The target was a DUF600 family protein from Gammaproteobacteria.

Target sequence: MRTDQEIYNDIGSVLLSIAPENASKVIMRAELSPENDHCKCEFDYINADTGNTDWFSAGAQANGDLFDFLVELRNYFLDNFKSKEKPFWHGCEVTVDVEALKINIEFKYEN

Starting nanobody sequence: QLQLVESGGGLVQPGGSLRLSCAASGFPFRRHEMAWVRQPHGKGLEYIATINPFQGFTWYSDSVKGRFTISRDNAKNTLYLQMNSLKPEDTAMYYCAKTPAPRRTREGIEYKGQGTQVTVSS

Folding the sequences together gives this model.
Amino acid sequence: MRTDQEIYNDIGSVLLSIAPENASKVIMRAELSPENDHCKCEFDYINADTGNTDWFSAGAQANGDLFDFLVELRNYFLDNFKSKEKPFWHGCEVTVDVEALKINIEFKYEN
Amino acid sequence: QLQLVESGGGLVQPGGSLRLSCAASGFPFRRHEMAWVRQPHGKGLEYIATINPFQGFTWYSDSVKGRFTISRDNAKNTLYLQMNSLKPEDTAMYYCAKTPAPRRTREGIEYKGQGTQVTVSS
């Protein structure tokens, strides 16, 4: 059974692998279906040369890997944070600082 | 242009040690998960160790855990495998691999080098 930190690091590794070469930051915005049967993922990066935010897309393997890792992460939360007062998150925003190699994840609950 | 060049293999007696090196070029090495995989003659590829770019988290297969140590030097674009307490079962071609995620499957390998042979025999 993997820890949440191990899952976070794998998500970050995929994001770094697909990021444009000149990215200073990578952002993934994901929505995971309640049934764990599909994910909508959008990707942006900060262009280190211009400072602008630009979008990019991932290939089928990267999208599949990220979907599987997000499902695994939500199942980790279910197994380890079974509070009846806390609803399942339906989405998240993952940010990777490319230079610092730091990952941050904000979960979206309800709506 | 992407290159992974393994070195340091050889013949060693059981119980001995070897250190493998992998020189990487043509990509931003520090940003990527790297792996050592091996292939015994006539067998499939086996993942033995991985190292994540985030905080240097490592994974080892049960077959090598406690005996092998993966490490990286991002300043030198070099991946290492320290192999201690070698056994005849460790005899294989050893490959350095670039992987976008540590799925630890053949399909998850983006690129691997030509390999370096390790032979453990009396």
């Amino acid at each position: 059974m993997r820890t949440d930190q191990e899952i976070y690091n794998d998500i970050g590794s995929v994001l770094l692998s697909i990021a444009p070469e000149n990215a200073s930051k990578v952002i993934m915005r994901a929505e995971l279906s309640p049934e764990n049967d599909h994910c909508k993922c959008e990707f942006d990066y900060i262009n280190a040369d211009t400072g602008n935010t630009d979008w990019f897309s991932a290939g089928a393997q990267a999208n599949g890997d990220l979907f599987d890792f997000l499902v695994e992460l939500r199942n980790y939360f279910l197994d380890n944070f079974k509070s009846k007062e806390k609803p399942f998150w339906h989405g998240c925003e993952v940010t990777v600082d490319v230079e610092a190699l730091k990952i941050n994840i904000e979960f979206k609950y309800e709506n | 242009q992407l290159q992974l060049v393994e070195s340091g293999g050889g013949l060693v007696q059981p119980g001995g040690s070897l250190r493998l090196s992998c020189a990487a070029s043509g990509f931003p090495f520090r940003r990527h998960e790297m792996a050592w995989v091996r292939q015994p003659h006539g067998k499939g590829l086996e993942y033995i160790a991985t190292i994540n770019p985030f905080q240097g988290f490592t994974w080892y297969s049960d077959s090598v855990k406690g005996r092998f140590t993966i490490s990286r030097d991002n300043a030198k674009n070099t991946l290492y495998l320290q192999m201690n307490s070698l056994k005849p079962e460790d005899t294989a071609m050893y490959y350095c691999a670039k992987t976008p995620a540590p799925r630890r499957t053949r399909e998850g390998i983006e690129y691997k080098g030509q390999g370096t042979q390790v032979t453990v025999s009396s």

All structures and outcomes described here were computed predictions, and none was measured in an experiment.

The first variant carried F54N. In the starting design, which served as the parent, the binder's Phe54 lay against Asn9, Gly12, Leu16, Val96, Leu101 and Lys102 of the target. The variant ranked far lower, and it could not be placed reliably on the target. A small polar amide was probably a poor substitute for a ring covering a largely nonpolar patch.

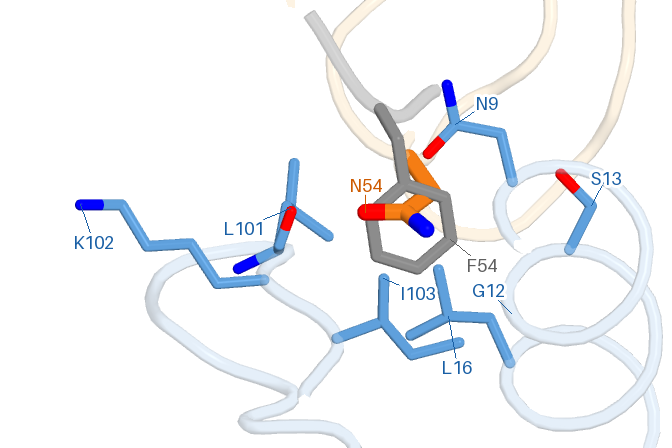
F54N beside target Asn9, Gly12, Leu16 and Leu101, with the old side chain in gray, the new one in orange and target residues in blue. These views use one predicted model apiece and draw its polar contacts as dashes; only those that persist from model to model count as bonds in the text.

F54W exchanged the same ring, seated by target Leu16 and Leu101, for a larger aromatic one. This replacement was predicted to diminish binding. No dependable pose emerged, but the result suggested that hydrophobicity was not enough and that the patch had limited room.

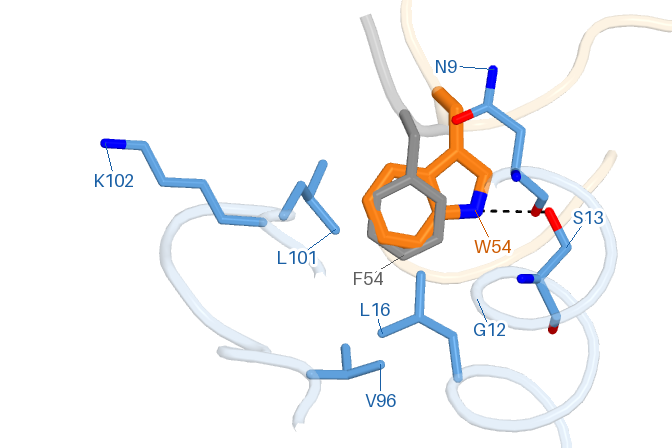
F54W with target Gly12, Leu16, Val96 and Leu101.

P28A+R103N changed the binder's Pro28, which had no lasting contact with the target, and its Arg103, which formed a salt bridge with target Asp68. The pair ranked about level with the parent and was not kept. Ala28 grazed target Glu21, and Asn103 hydrogen-bonded to target Asp65. Elsewhere, binder Arg31 gained a salt bridge with target Glu21, while binder Arg104 came near the like charge of target Arg2. These gains and losses may have cancelled.

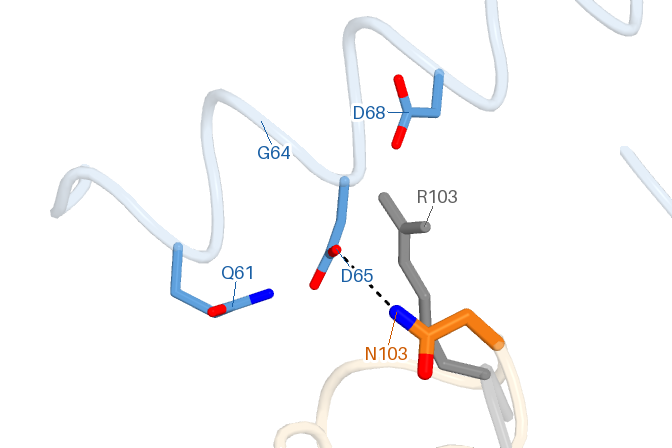
R103N with target Gln61, Gly64, Asp65 and Asp68.

N52T+P53D altered adjacent binder residues. Asn52 had rested on target Asn9 and hydrogen-bonded to its backbone, and Pro53 had sat against target Ser13 and Leu16. Predicted binding diminished sharply, leaving no trustworthy pose. A carboxylate beside a leucine or a change in loop shape could have been responsible, though the two replacements were not separated.

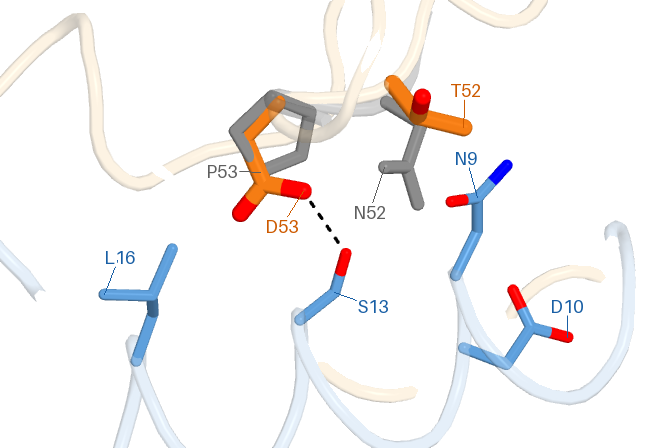
N52T+P53D with target Asn9, Asp10, Ser13 and Leu16.

In R31P, proline took the place of a binder arginine that hydrogen-bonded to the target backbone at Leu16 and Glu21. The variant ranked far below the parent, and its position on the target was uncertain. Proline cannot donate hydrogen bonds and also restricts the backbone, so either property may have contributed.

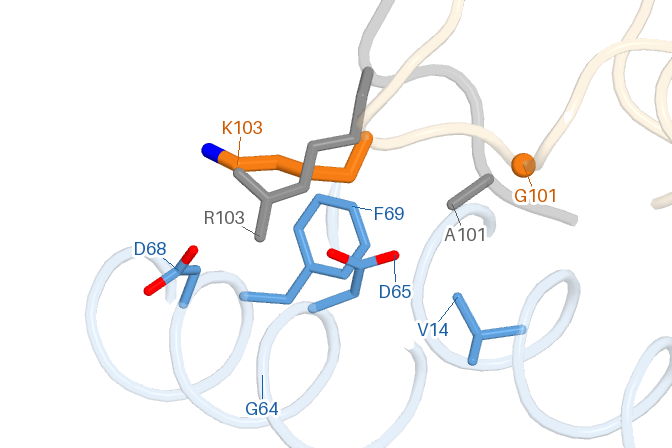
R31P with target Leu16, Ala19, Pro20 and Glu21.

R31Y+R103H replaced both that backbone-binding arginine and the one paired with target Asp68. Together they were predicted to diminish binding greatly, and no reliable contacts could be read. Because asparagine had been tolerated at binder position 103, the loss of Arg31 was the likelier cause. Tyrosine cannot reproduce the spread of hydrogen-bond donors that arginine offers to backbone carbonyls.

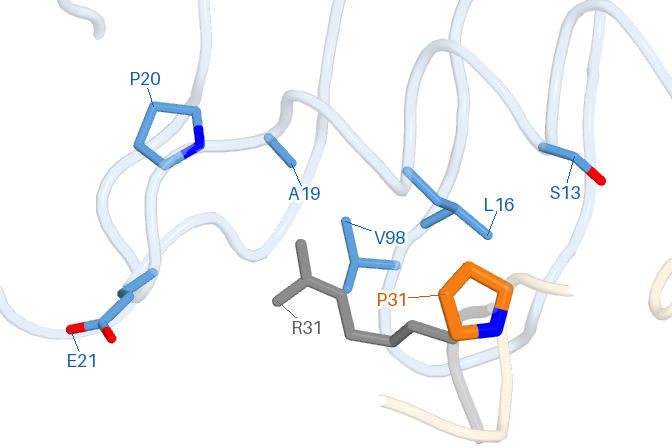
R31P with target Ser13, Leu16, Glu21 and Val98.



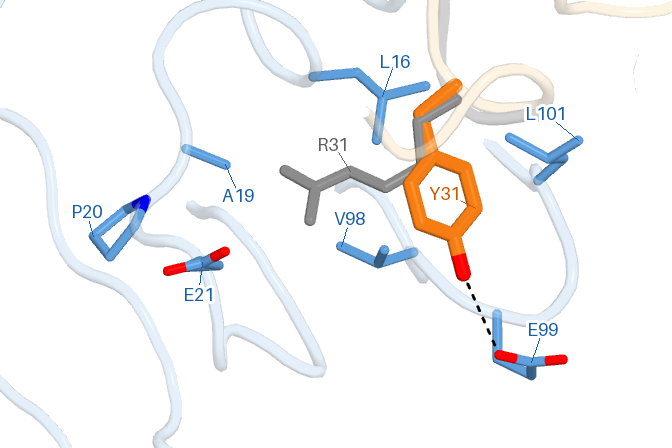
R31Y with target Leu16, Ala19, Pro20, Glu21 and Val98.

P102L put leucine where the binder's Pro102 leaned on target Asp10. It ranked lower than the parent. Leu102 still touched that aspartate, and binder Arg103 gained contact with target Gln61, so the contacts alone did not explain the decline. A larger greasy side chain may have been unwelcome next to a carboxylate.

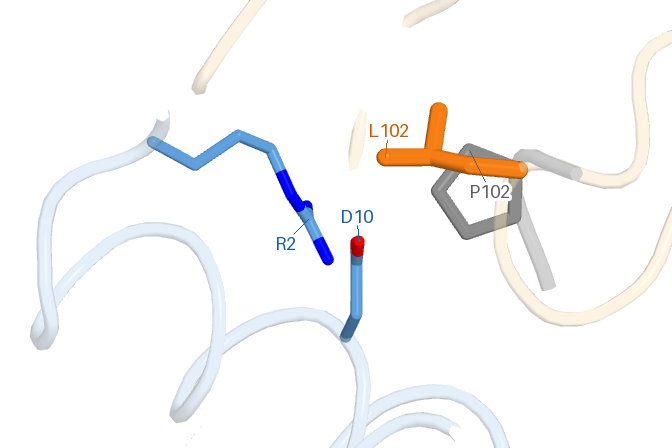
P102L with target Arg2 and Asp10.

P53W introduced an indole in place of the binder proline that met target Ser13 and Leu16. The replacement was predicted to diminish binding, and the complex had no well-defined arrangement. The compact proline probably fitted against the target helix, or shaped its own loop, in a way that tryptophan could not.

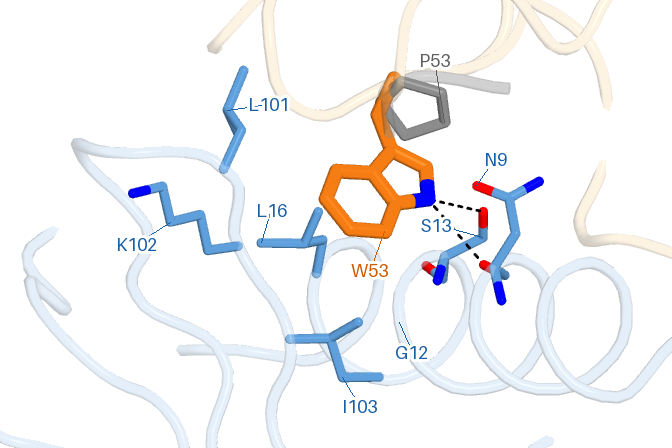
P53W with target Gly12, Ser13, Leu16 and Leu101.

E107D shortened an acidic binder side chain that had no persistent target contact. The ranking was essentially unchanged, and the parent stayed. Asp107 likewise made no steady contact, as expected for a conservative change outside the interface.

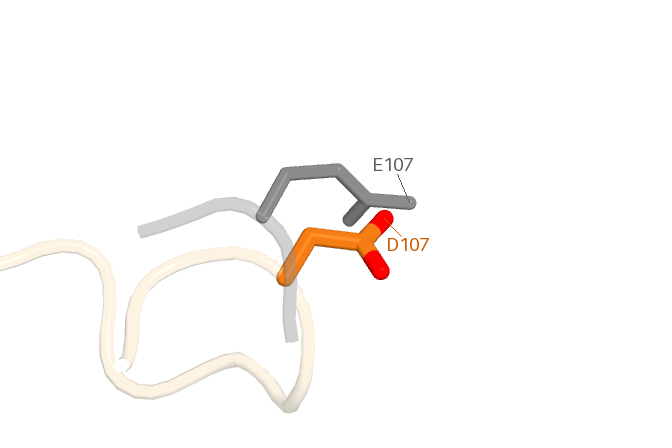
E107D, with no target residue near enough to be drawn.

With P102S, the binder proline resting on target Asp10 became a small polar residue. This variant ranked alongside the parent and was not adopted. Ser102 only brushed the aspartate, suggesting that neither the proline ring nor its packing there was essential.

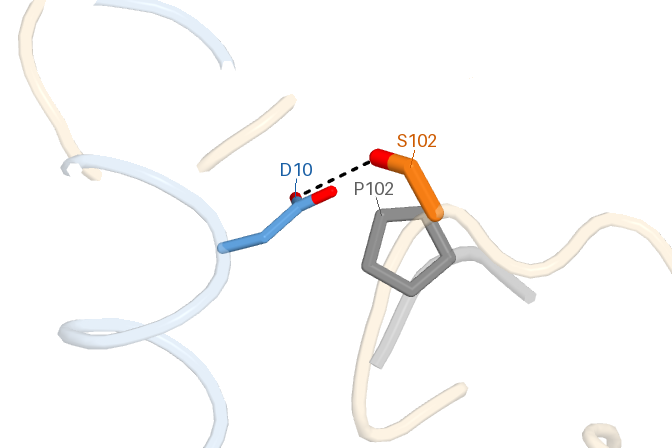
P102S with target Asp10.

R30V+F54D changed binder Arg30, which hydrogen-bonded to the backbone of target Glu99 and lay along target Leu101, together with the phenylalanine on the nonpolar patch. The combination ranked far lower and gave no credible pose. A charge on that patch was probably costly, in keeping with F54N, although losing the arginine may have added to the damage.

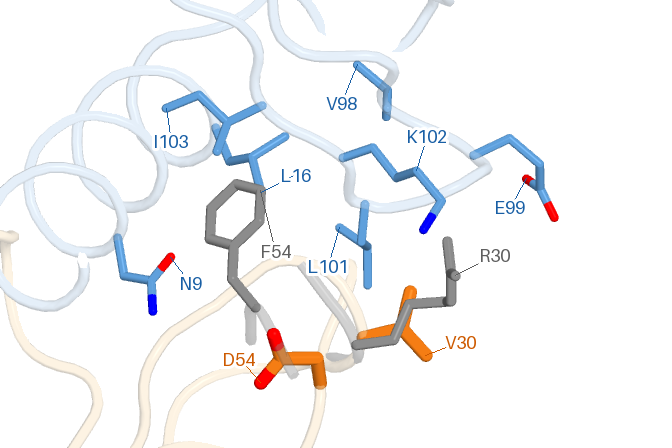
R30V+F54D laid onto the parent's pose, with target Leu16, Val98, Glu99 and Leu101.

F54I+P100R put a branched aliphatic residue in place of the ring by target Leu16 and Leu101, and arginine in place of binder Pro100, which only skimmed target Ser17. The pair was predicted to boost binding and became the new parent. Ile54 nestled against target Asn9, Gly12, Leu16 and Ile103, while Arg100 just reached target Gln61. Binder Gln55 gained a backbone-to-backbone hydrogen bond with target Leu101. Target Asp10 acquired a salt bridge with binder Arg103 and lost its packing with binder Pro102. Isoleucine plausibly suited the nonpolar patch, and arginine the acidic surface nearby, but neither could be credited alone.

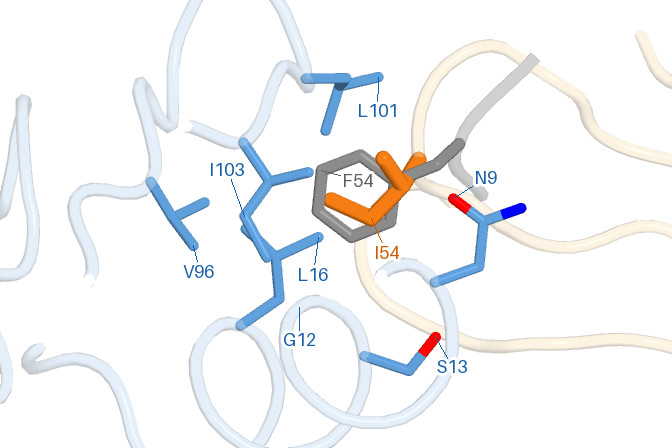
F54I with target Asn9, Gly12, Leu16 and Ile103.

R30W+H32T was made on this new parent, in which binder Arg30 hydrogen-bonded to the target backbone at Val98 and Glu99 and touched target Leu101, while binder His32 rested on target Ser17. The variant ranked lower. Trp30 packed against target Val98 and Leu101 without the hydrogen bonds, and Thr32 had no stable contact. The binder also lost hydrogen bonds from its Arg31, Asn52 and Gln55 to target Glu21, Ser13 and Leu101, respectively. Nonpolar packing apparently did not make up for the missing polar contacts.

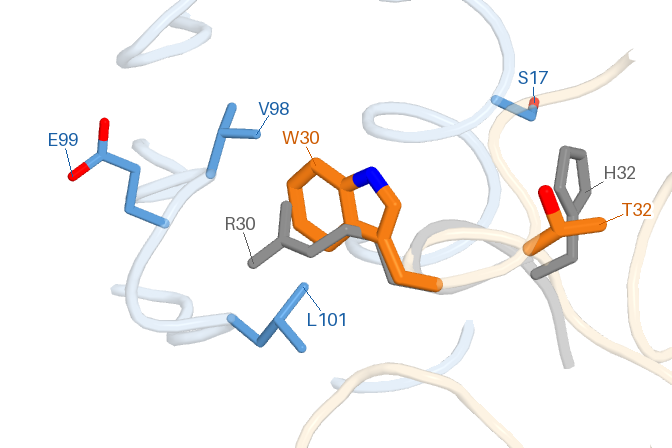
R30W+H32T with target Ser17, Val98, Glu99 and Leu101.

F57S removed a binder ring that lay across target Gln5, Glu6 and Asn9. It ranked higher and was carried forward. Ser57 hydrogen-bonded to target Asn9, and binder Asn52 switched a hydrogen bond from target Ser13 to Asp10. Binder Arg100 and Pro102 settled against target Gln61 and Asp10, respectively, while binder Ile54 left target Ile103 and binder Gln55 lost its backbone bond to target Leu101. This polar stretch of helix seemed better matched by a hydroxyl than by a phenyl ring, though the wider rearrangement may also have mattered.

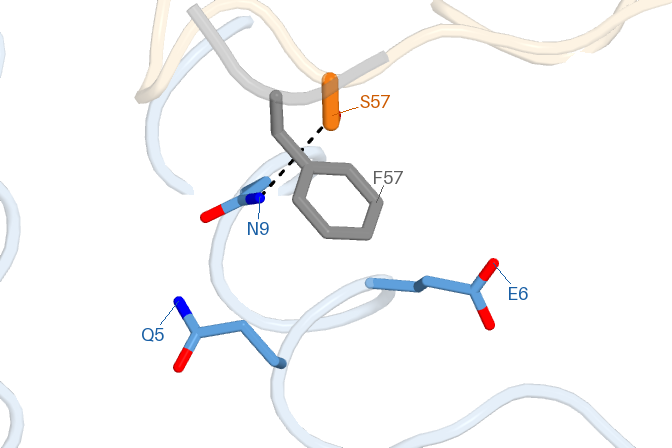
F57S with target Gln5, Glu6 and Asn9.

P102G stripped the side chain from binder Pro102, which in the Ser57 parent contacted target Asp10 and Phe69. The replacement was predicted to boost binding greatly, and this variant became the parent. Gly102 made only glancing contact with those residues, and binder Ala101 shifted its packing from target Asp65 to Asp10. Such modest contact changes did not account for so large a gain. Glycine may have relieved crowding or allowed a more comfortable backbone conformation, which would fit the neutral serine and the unfavorable leucine seen on the starting design.

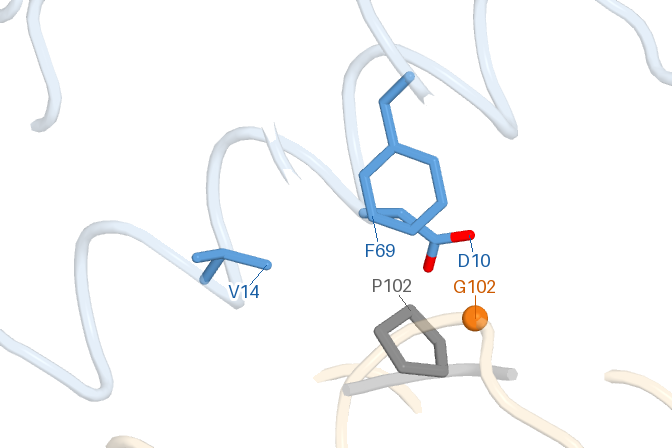
P102G with target Asp10, Val14 and Phe69.

R100D reversed the charge of binder Arg100, which by then packed against and hydrogen-bonded to target Gln61 and formed a salt bridge with target Asp65. The variant ranked below the parent, so arginine stayed. Asp100 kept a hydrogen bond to the glutamine but lost the packing and the salt bridge. A long, positive side chain probably suited this acidic region better than a short, negative one.

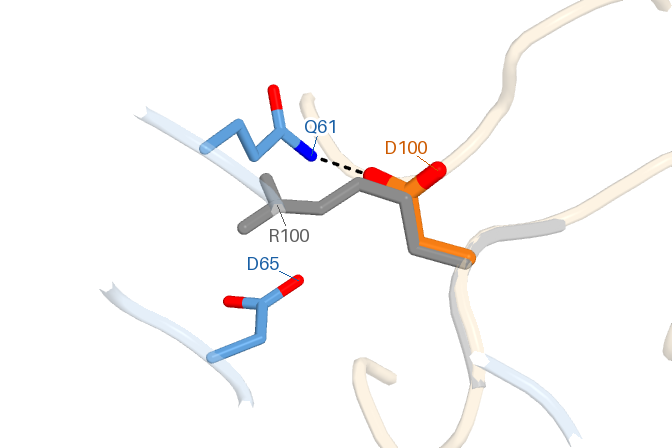
R100D with target Gln61 and Asp65.

A101F enlarged the binder alanine that sat against target Asp10. Predicted binding diminished steeply, and the parent was retained. Phe101 lay on target Ser13, Val14 and Ser17. Binder Asn52 gained a hydrogen bond to target Ser13 but lost its bond to the backbone of target Asn9. Binder Arg31 also lost its bond to the backbone of target Pro20, as did binder Arg100 its bond to target Gln61. The ring probably made room for itself by displacing the surrounding loops.

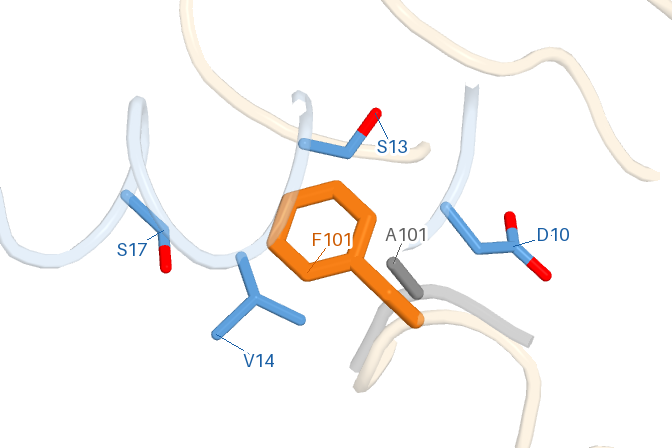
A101F with target Asp10, Ser13, Val14 and Ser17.

The best design overall carried F54I+F57S+P100R+P102G. It ranked far higher than the starting design, and its interface was predicted with confidence.

Final sequence: QLQLVESGGGLVQPGGSLRLSCAASGFPFRRHEMAWVRQPHGKGLEYIATINPIQGSTWYSDSVKGRFTISRDNAKNTLYLQMNSLKPEDTAMYYCAKTRAGRRTREGIEYKGQGTQVTVSS

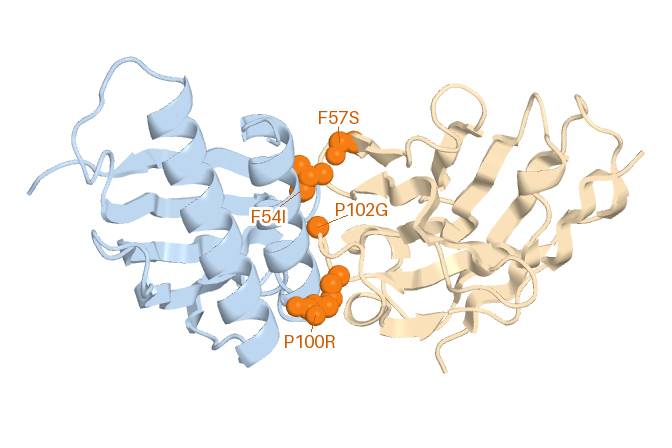
The whole final complex, with the target in pale blue, the binder in pale orange and the side chains that differ from the start as orange spheres.

The predictions favored a binder with a moderately sized hydrophobic residue at position 54, covering target Asn9, Gly12, Leu16 and Leu101. The best design used isoleucine there, with its Pro53 against target Ser13 and Leu16. Around this core, the favored contacts were mostly polar. Binder Arg30 hydrogen-bonded to the target backbone at Val98 and Glu99, and binder Arg31 did so at target Ala19, Pro20 and Glu21, with binder His32 on target Ser17. Small polar residues at binder positions 52 and 57 served target Asn9, the former also reaching target Asp10.

Toward target Asp65 and Asp68, the best design presented arginines at positions 100 and 103, although position 103 also tolerated lysine or asparagine in paired replacements. Between them the predictions preferred small residues, with alanine at 101 and especially glycine at 102. They disfavored polar, charged or oversized residues at binder position 54, added bulk at 53, 101 or 102, an acid at 100, and every variant that gave up Arg30 or Arg31.